# Fitting an antibody to the Toprim domain of phage P4 primase

How do you cover a nonpolar patch of protein without stranding the charges and backbone groups around it? Burying hydrophobic side chains is favorable, but each polar group that loses its water needs a new partner. We meet that problem on the Toprim domain of the putative P4-specific DNA primase from Enterobacteria phage P4, at a site built from helices, strands and loops.

Here is our target: KRLWIAEGYATALTVHHLTGETVMVALSSVNLLSLASLARQKHPACQIVLAADRDLSGDGQKKAAAAADACEGVVALPPVFGDWNDAFT

And here is the starting antibody Fv: VH: QLQLQESGPGLVKPSETLTLTCTVSGGSDKFSKYSWVWIRQPPGKGLEWIGHILFPVITEYNPSLKSRVTVSVDTSKNQFSLKLNSVAATDTALYYCARALIESVHISFEIWGQGTLVTVSS VL: QSALTQPASVSGSPGQSITISCTGTSSDIDDYDYVSWYQQHPGKAPELMIYKDSKRPSGVSDRFSGSKSGNTASLTISGLQAEDEADYYCSSSAYTTTWVFGGGTKLTVL

Backbone model:
């Protein structure tokens, strides 16, 4: 009952390897909100998780947060600065 | 009706390893769905976040403790644990476990255990 | 070590409204660095009173309200009662930082 959304394919592969769970790919940050909204529409009962980078600017986190707000989802960040590949490869 | 209860030693000697366990009872929730947190409070002082485990694969720790701390989950026992290596007198505190509520980027500490006092003394 | 600043103490009389502030930097408190508030009575575990700046969990009195403006979050308690006497902590999870708590505010009801 959990669905992940990643901006890029590399992050999606890493999240899938870590969790074994389904990951949708937005292909760009501008698509995140529309994809998150569509995912909630198609999956009203799922927990939706945005896999975002942890960067110093905060820009990626902010876009993911907006998408999560739009779909009543949550944001997950890697435990170190960088992307999910940096944290787990 | 979900309840969290801390357990472990009340007294630990300096340089040893402190291990605490939080037993989760009641409710039908799965560990994989939430964030599970350790927080401590030295006597007469404020709250200090220690670390958490999210979706039992993602751990994050307070940078001041990161080199000494591990949080883990045992789903078969409905437990999660704190391991703190090389303790010192400054680690004396009331230790709480908690379940975090997650909404967007916000994690807040929704349900708390009652706390267990750990004293580090010779 | 915390970047969240709270007054050490505040006081009020029964029936009054009081406000406890929690001030951080823009990296600690902004539109997407939400704040939660905790009440702790002596000898008891903290209890979540406000999350995501202004939301109340079920069972928390509507006398408690939260708000945020700029880099400052505020907890307001209206109709102050004796049982509101406690320590209050704010907490934030910033985009670029780990979880932080404010230093705590002791509320005294006169």
């Amino acid at each position: 009952k959990r669905l992940w959304i990643a901006e890029g394919y590399a992050t999606a592969l890493t999240v899938h390897h870590l969790t074994g769970e389904t990951v949708m790919v937005a292909l760009s940050s501008v698509n995140l909100l529309s994809l998150a909204s569509l995912a909630r529409q198609k999956h009203p009962a799922c927990q939706i998780v945005l896999a975002a980078d942890r960067d110093l600017s905060g820009d990626g986190q902010k876009k993911a947060a907006a998408a999560a707000d739009a779909c009543e989802g949550v944001v997950a960040l890697p435990p170190v600065f960088g992307d999910w590949n940096d944290a787990f490869t | 009706q979900l309840q969290l209860q801390e357990s472990g030693p009340g007294l630990v000697k300096p340089s040893e390893t402190l291990t605490l366990t939080c037993t989760v009872s009641g409710g039908s929730d799965k560990f994989s769905k939430y964030s599970w947190v350790w927080i401590r409070q030295p006597p007469g002082k404020g709250l200090e976040w220690i670390g958490h485990i999210l979706f039992p694969v993602i751990t994050e720790y307070n940078p001041s403790l990161k080199s000494r701390v591990t949080v883990s989950v045992d789903t078969s026992k409905n437990q999660f644990s704190l391991k703190l290596n090389s303790v010192a007198a400054t680690d004396t505190a009331l230790y709480y476990c908690a379940r975090a509520l997650i909404e967007s980027v916000h994690i807040s500490f929704e349900i708390w255990g009652q706390g267990t006092l750990v004293t580090v003394s010779s | 070590q915390s970047a969240l600043t709270q007054p050490a103490s505040v006081s009020g009389s029964p029936g009054q409204s009081i406000t406890i502030s929690c001030t951080g930097t823009s990296s600690d408190i902004d539109d997407y660095d939400y704040v939660s508030w905790y009440q702790q009575h002596p000898g008891k575990a903290p209890e979540l009173m406000i999350y995501k700046d202004s939301k109340r969990p079920s069972g928390v009195s509507d006398r408690f309200s939260g708000s945020k403006s700029g880099n400052t979050a505020s907890l307001t308690i209206s109709g102050l009662q004796a049982e509101d006497e406690a320590d209050y902590y704010c907490s934030s999870s910033a985009y670029t930082t780990t979880w932080v708590f404010g230093g705590g505010t002791k509320l005294t009801v006169l």

Every structure and outcome that follows reflects how a predictive model sees the interface, and none is a laboratory measurement. Numbering runs sequentially along each chain, without an antibody scheme. I call binder residues heavy or light, and all others belong to the target. Each candidate is built from and compared with the best design so far, the reference. We begin with an antibody that the model cannot place reliably.

## 1. Heavy 33, 58 and 104

Our first candidate combines heavy p.Lys33Asn, p.Ile58Leu and p.Ser104Gly, and the result is a predicted loss. Each heavy-chain binding loop receives a substitution, but the placement is uncertain both before and after, so contacts cannot tell us why.

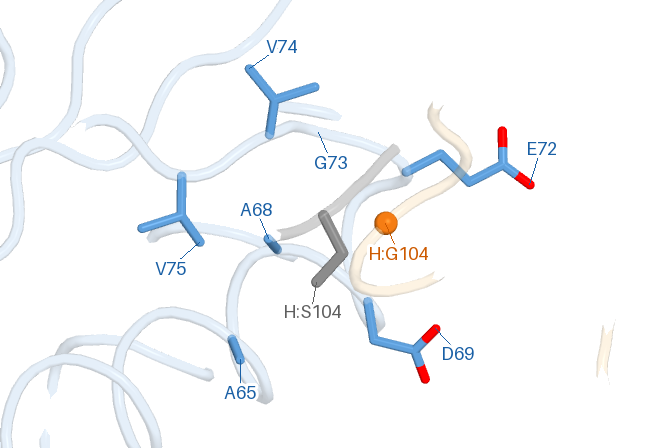
Heavy p.Ser104Gly is shown with target Ala65, Gly73 and Val75, with the old side chain gray, the new residue orange and the target blue. These views use one predicted model apiece and draw its polar contacts as dashes; the text goes by what most predictions agree on, which may be fewer bonds.

## 2. Heavy 32, 55, 56 and 103

Next come heavy p.Ser32Asn, p.Phe55Leu, p.Pro56Leu and p.Glu103Ser, which together give a predicted gain. Now we have an interface to read. The backbones of heavy Asn32 in CDR-H1 and heavy Leu55 in CDR-H2 hydrogen-bond to Arg2, and that leucine rests against Val49. Heavy Ser103 grazes Gly73 and Val74, while heavy Leu56 has no lasting partner.

Removing a proline may free the loop, and removing a charge may ease burial, but we cannot assign the credit. All four substitutions enter the reference.

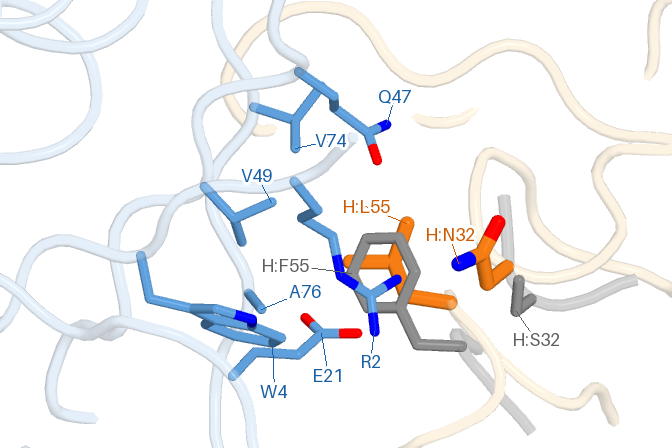
Heavy p.Phe55Leu and p.Ser32Asn appear with target Arg2, Trp4, Gln47 and Val49.

## 3. Heavy 33, 55, 57 and 60

With heavy p.Lys33Ser, p.Leu55Asp, p.Val57Ser and p.Glu60Gln, we get a large predicted loss. In the reference, heavy Lys33 lies against Gln47, heavy Leu55 covers Val49, heavy Val57 nestles among Trp4, Thr19 and Trp84, and heavy Glu60 forms a salt bridge with Arg54. The candidate has no dependable placement. Making hydrophobic contacts polar while neutralizing the acid plausibly undermines CDR-H2, though the effects are inseparable.

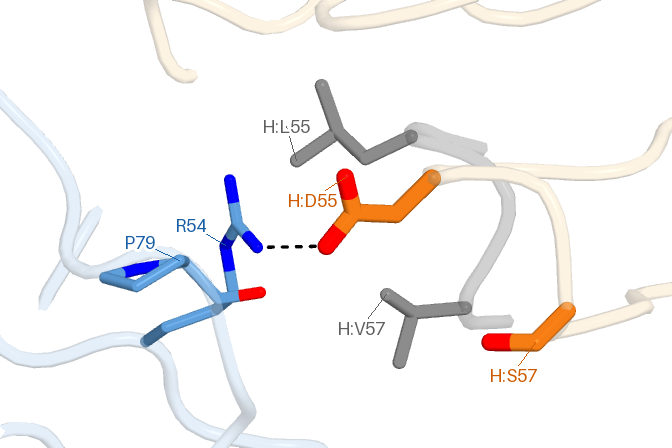
Heavy p.Leu55Asp and p.Val57Ser are drawn with target Arg54 and Pro79, the old binder overlaid on the new pose.

## 4. Heavy 102

Heavy p.Ile102Arg brings a large predicted loss. This CDR-H3 isoleucine sits against Val74, and with arginine the model no longer settles on an arrangement. A long, charged side chain probably makes a poor replacement for a compact hydrocarbon beside a valine.

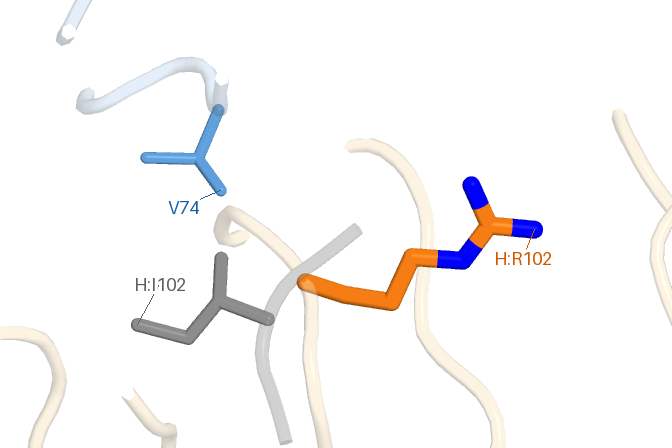
Heavy p.Ile102Arg is shown with target Val74.

## 5. Heavy 104

Taken alone, heavy p.Ser104Gly is a predicted gain. The serine's hydrogen bond to the Ala65 backbone disappears, but the backbone-to-backbone bonds with Gly73 and Val75 remain, and heavy Ile58 picks up contact with Phe88.

Why would giving up a hydrogen bond help? My inference is that space is tight, and glycine lets the loop lie more comfortably along the target strand. Notice that the same substitution was part of a losing combination in candidate 1. We carry it forward.

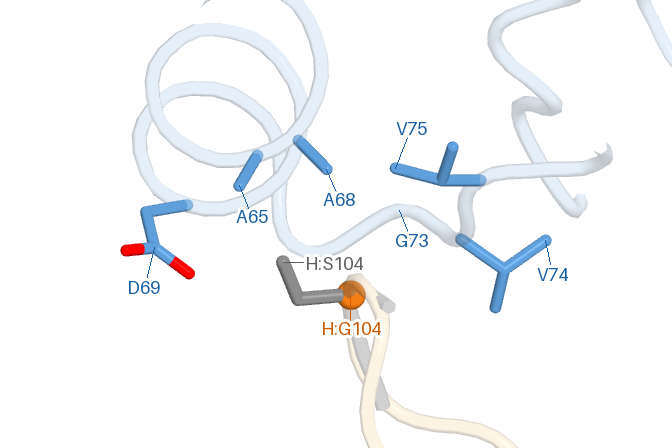
Heavy p.Ser104Gly appears with target Ala65, Gly73, Val74 and Val75.

## 6. Heavy 32

Heavy p.Asn32Gly leaves the prediction essentially unchanged. Glycine gives up the packing against Arg2 but retains the backbone hydrogen bond, which needs no side chain. Elsewhere, light Asp30 gains a salt bridge to Lys62, while light Tyr95 loses its bond to Arg54 and heavy Glu60 leaves Pro79. These exchanges may cancel, and the reference keeps asparagine.

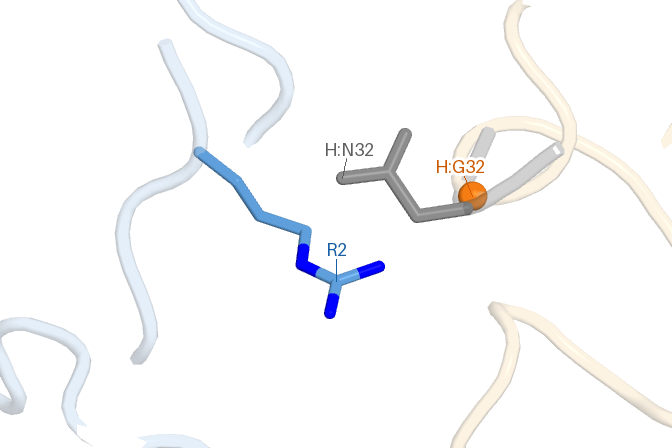
Heavy p.Asn32Gly is drawn with target Arg2.

## 7. Heavy 54 and 105, light 53

A predicted gain follows from heavy p.Leu54Phe and p.Val105Leu with light p.Asp53Val. Heavy Leu105 keeps the valine's contacts with Ala65 and Val75 and extends to Gln61 and Leu77, spanning helix and strand. Heavy Phe54 meets Ala76 just as leucine did, and light 53 has no persistent contact in either form. Heavy Ile58 lets go of Phe88.

Fuller packing at heavy 105 is an attractive explanation, although this candidate does not isolate it. All three substitutions join the reference.

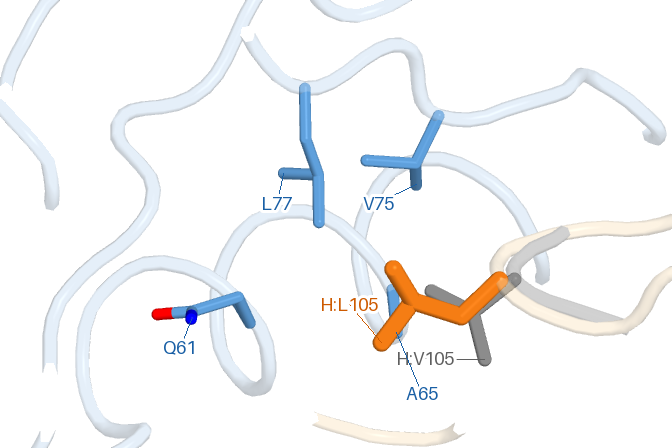
Heavy p.Val105Leu is shown with target Gln61, Ala65, Val75 and Leu77.

## 8. Heavy 104

For heavy p.Gly104Phe, the predicted loss is large. Glycine pairs its backbone with Gly73 and Val75, whereas phenylalanine leaves the whole placement uncertain. Such pairing requires a close approach, which probably leaves no room for a ring.

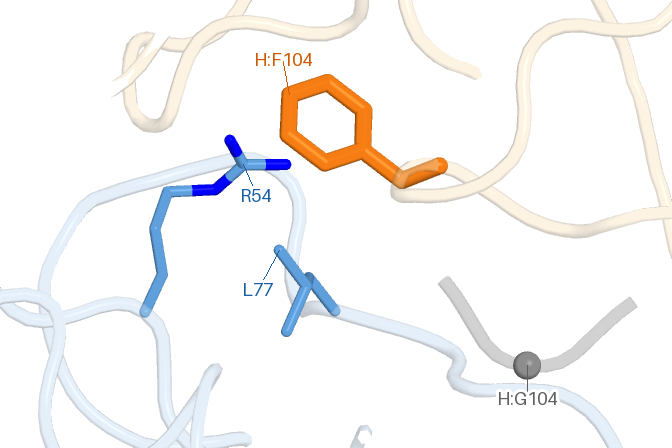
Heavy p.Gly104Phe appears with target Arg54 and Leu77, the old binder superimposed on the new pose.

## 9. Heavy 33

Heavy p.Lys33Asn comes out about level with the reference. Both residues lean on Gln47 and hydrogen-bond to it through their backbone, so the positive charge seems dispensable. Light Asp31 and light Tyr32 add contacts around Lys62 and Ala65 without a clear benefit. Lysine stays.

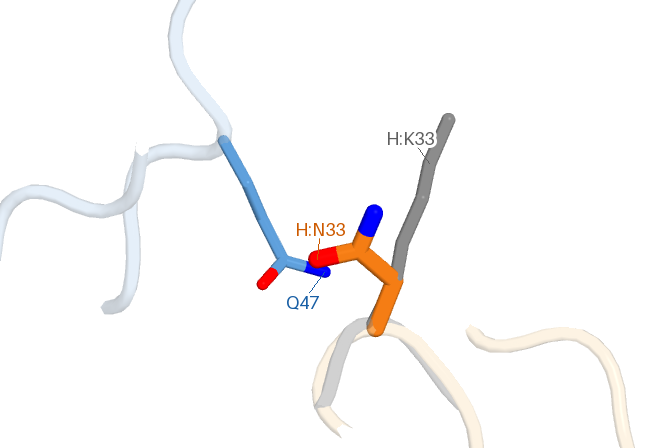
Heavy p.Lys33Asn is drawn with target Gln47.

## 10. Heavy 105

The reversal, heavy p.Leu105Val, produces a predicted loss. Valine still touches Ala65 and Val75 but falls short of Gln61 and Leu77, and light Tyr95 also loses Gln61. New contacts, including a hydrogen bond from light Tyr34 to Asp69, do not compensate. Now we have isolated the leucine's contribution, and its extra reach is the likely reason it helps.

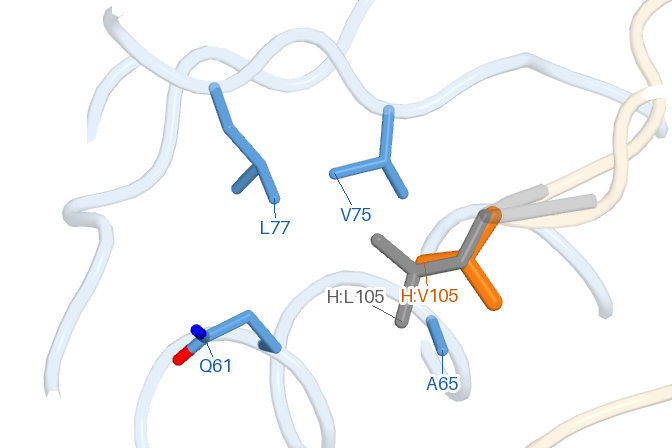
Heavy p.Leu105Val is shown with target Gln61, Ala65, Val75 and Leu77.

## 11. Heavy 105

At the same position, heavy p.Leu105Phe gives a large predicted loss. Leucine's fit among Gln61, Ala65, Val75 and Leu77 gives way to an unresolved interface. Put the three side chains together and this looks like a space of limited size: valine underfills it, leucine suits it, and a rigid aromatic ring is too much.

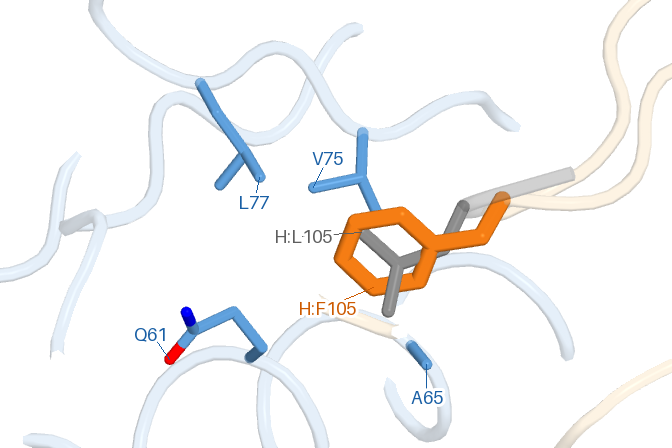
Heavy p.Leu105Phe appears with target Gln61, Ala65, Val75 and Leu77.

## 12. Heavy 60

Heavy p.Glu60Asp shortens an acid by one methylene, and the outcome is a large predicted loss. The salt bridge to Arg54 survives, but the packing against Pro79 goes. Other residues shift too: heavy Phe54 trades Ala76 for Val74, heavy Leu55 gains Arg2 and Trp4, and CDR-H1 loses packing against Arg2 and Gln47.

So charge alone is not enough. Perhaps the shorter acid reaches its arginine only by pulling the loops out of their preferred position.

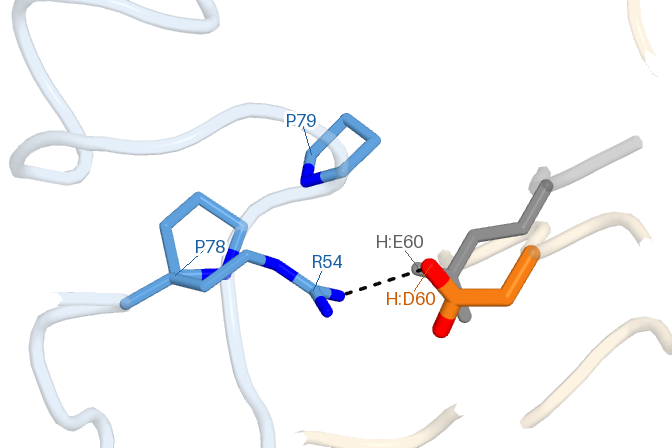
Heavy p.Glu60Asp is drawn with target Arg54, Pro78 and Pro79.

## 13. Heavy 32, 33 and 105, light 96

Combining heavy p.Asn32Leu, p.Lys33Leu and p.Leu105Val with light p.Thr96Gly leads to a large predicted loss. In the reference, the backbones of heavy Asn32, heavy Lys33 and light Thr96 bond to Arg2, Gln47 and Arg54, respectively. The candidate cannot be placed with confidence. We know the valine is unfavorable alone, and the other substitutions may add to that by reshaping the loops.

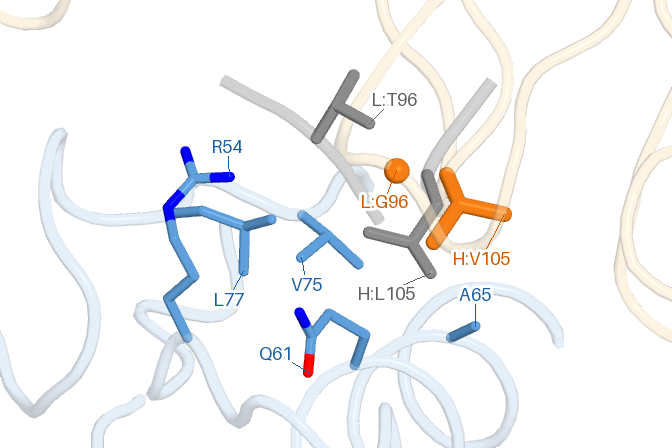
Heavy p.Leu105Val and light p.Thr96Gly are shown with target Arg54, Gln61, Val75 and Leu77.

## 14. Heavy 33 and 35, light 97

Here we have heavy p.Lys33Asn and p.Ser35Ala with light p.Thr97Gly, and a large predicted loss. Heavy Asn33 now only brushes Gln47, heavy Leu55 loses its backbone bond to Arg2 while gaining packing there, and heavy Val57 leaves Trp4. Yet heavy 35 has no stable target contact, and light 97 only glancing ones, before or after.

Since the asparagine was tolerated alone, I suspect that the other substitutions, or the combination, disturb loop support. The direct contacts do not settle it.

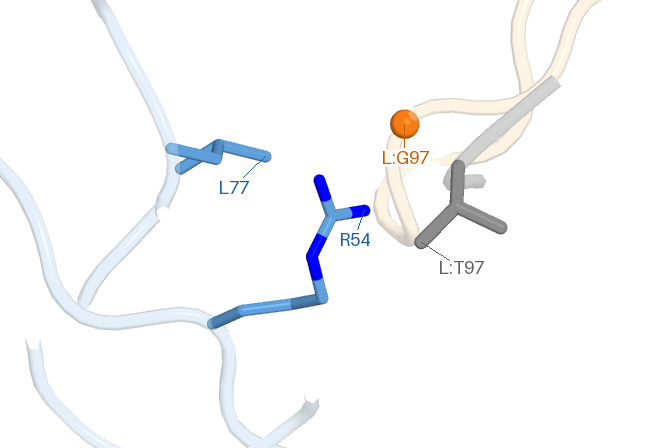
Light p.Thr97Gly appears with target Arg54 and Leu77, the old binder overlaid on the new pose.

## 15. Heavy 33, 35 and 60, light 97

Heavy p.Lys33Asn, p.Ser35Ala and p.Glu60Asp, together with light p.Thr97Gly, also register a large predicted loss. Heavy Asp60 again holds Arg54 without Pro79. Heavy Asn33 switches from Gln47 to Arg2, while heavy Asn32 and heavy Leu55 lose their backbone bonds to that arginine. The substitutions of candidates 12 and 14 evidently do not rescue each other.

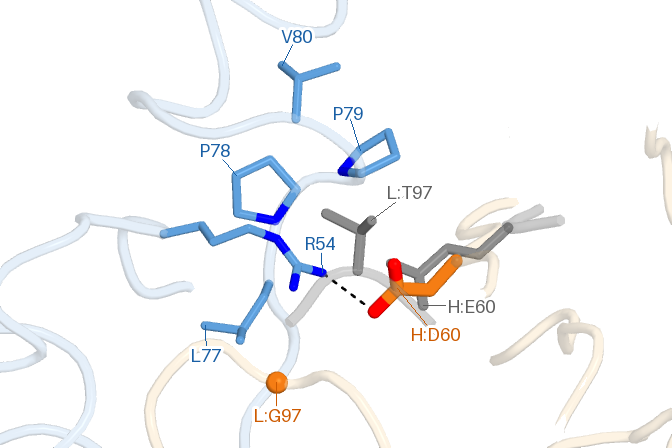
Heavy p.Glu60Asp and light p.Thr97Gly are drawn with target Arg54, Leu77 and Pro79.

## 16. Heavy 55, 102 and 104, light 95

This candidate carries heavy p.Leu55Glu, p.Ile102Leu and p.Gly104Trp plus light p.Tyr95Trp, and its predicted loss is large. The original residues contact Val49, the stretch from Gly73 to Val75 and, through light Tyr95, Gly58 and Gln61. No reliable arrangement remains. A charge beside Val49 and bulk at heavy 104 are both plausible causes, but we cannot judge any substitution separately.

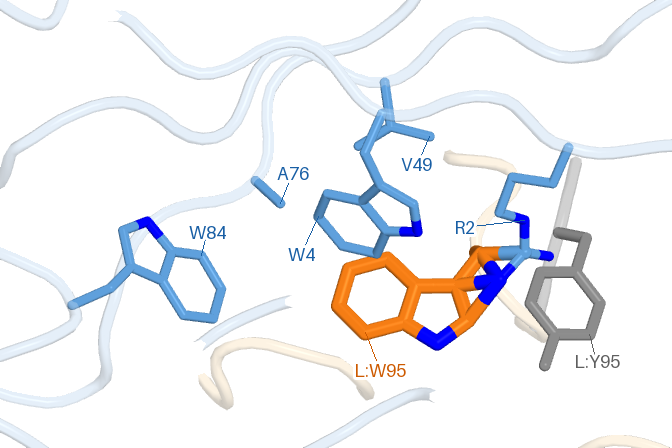
Light p.Tyr95Trp is shown with target Arg2, Trp4, Val49 and Trp84, the old binder superimposed on the new pose.

## 17. Heavy 54 and 104, light 29 and 96

Pair heavy p.Phe54Lys and p.Gly104Trp with light p.Ile29Tyr and p.Thr96Asp, and we see a large predicted loss. Heavy Phe54 had covered Ala76 and light Thr96 had bonded to Arg54, whereas light Ile29 had no regular partner. The placement is now uncertain. Crowding at heavy 104 would agree with candidate 8, though lysine at a nonpolar contact could also contribute.

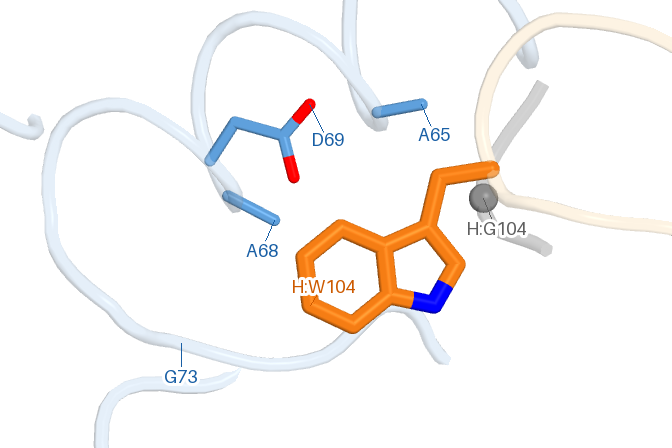
Heavy p.Gly104Trp appears with target Ala65, Ala68, Asp69 and Gly73, the old binder overlaid on the new pose.

## 18. Heavy 102

Heavy p.Ile102Trp results in a large predicted loss. Locally, it looks productive: tryptophan keeps Val74, adds Val75 and Ala76, and hydrogen-bonds to the Val75 backbone. But look over at CDR-H1, where heavy Lys33 loses Gln47 and heavy Asn32 stops packing against Arg2. Despite further new contacts from heavy Leu55 and light Asp31, the big ring may be winning its place at the expense of the overall fit.

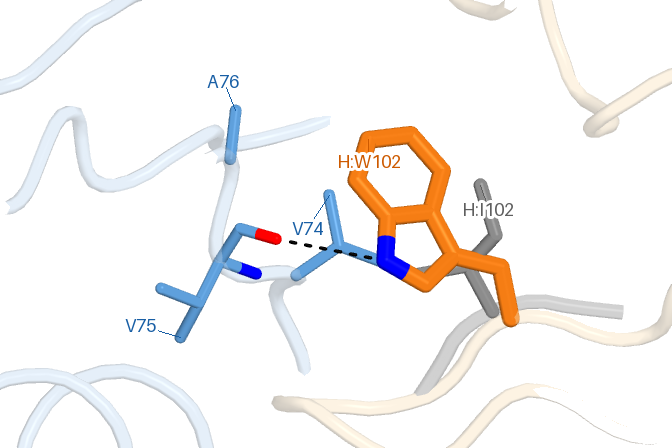
Heavy p.Ile102Trp is drawn with target Val74, Val75 and Ala76.

## 19. Heavy 33

With heavy p.Lys33Arg, the prediction is roughly a tie. Arginine preserves the packing and backbone bond with Gln47 and adds a hydrogen bond to the backbone of Lys1. That bond may be worth little in competition with water, and the reference stands.

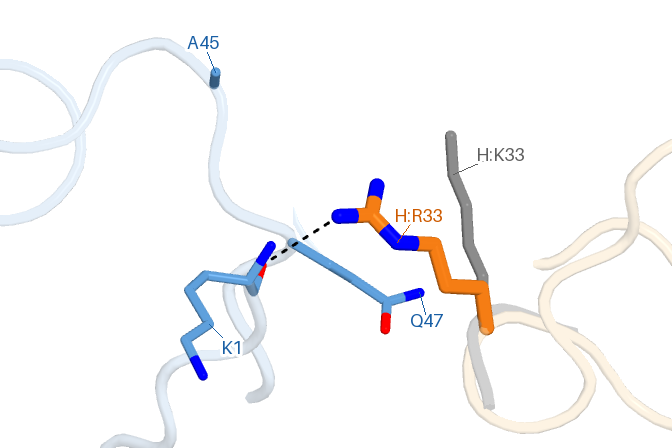
Heavy p.Lys33Arg is shown with target Lys1, Ala45 and Gln47.

## What this target asks of a binder

The best design overall is candidate 7: VH: QLQLQESGPGLVKPSETLTLTCTVSGGSDKFNKYSWVWIRQPPGKGLEWIGHIFLLVITEYNPSLKSRVTVSVDTSKNQFSLKLNSVAATDTALYYCARALISGLHISFEIWGQGTLVTVSS VL: QSALTQPASVSGSPGQSITISCTGTSSDIDDYDYVSWYQQHPGKAPELMIYKVSKRPSGVSDRFSGSKSGNTASLTISGLQAEDEADYYCSSSAYTTTWVFGGGTKLTVL

It carries heavy p.Ser32Asn, p.Leu54Phe, p.Phe55Leu, p.Pro56Leu, p.Glu103Ser, p.Ser104Gly and p.Val105Leu, plus light p.Asp53Val. The predicted gain over the start is large, although confidence in the interface is only moderate.

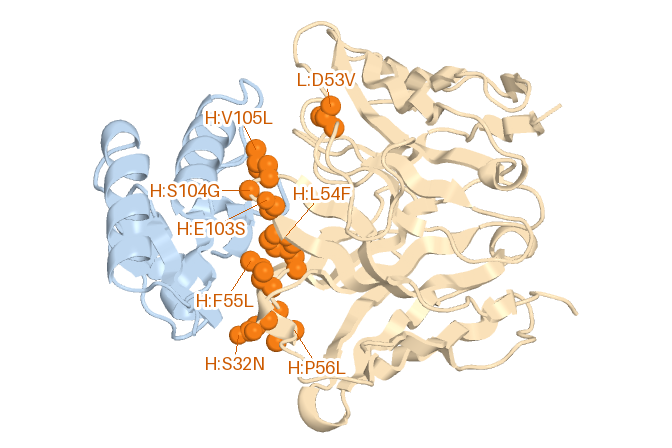
The final complex has the target in pale blue and the binder in pale orange, with side chains that differ from the start as orange spheres.

So what do the predictions favor? In CDR-H3, they favor glycine at heavy 104, pairing its backbone with Gly73 and Val75, between aliphatic side chains of moderate size. Heavy Ile102 covers Val74, and heavy Leu105 reaches from Gln61 and Ala65 to Val75 and Leu77.

In CDR-H2, they favor a hydrophobic face, though its members were changed only in groups: heavy Phe54 on Ala76, heavy Leu55 on Val49, and heavy Val57 and heavy Ile58 around Trp84. Beside it, heavy Glu60 supplies both the charge for Arg54 and the length for Pro79.

Backbone hydrogen bonds from heavy 32, heavy 33, heavy 55 and light 96 serve the polar residues Arg2, Gln47 and Arg54, while light Tyr95 lies against Gly58 and Gln61. As single substitutions, glycine is tolerated at heavy 32, and asparagine or arginine at heavy 33.

Finally, the predictions argue against aromatic bulk at heavy 102, 104 or 105, arginine at heavy 102, and shorter side chains at heavy 60 or 105. With less certainty, they also disfavor polar residues on the CDR-H2 face and glycine at light 96 or 97.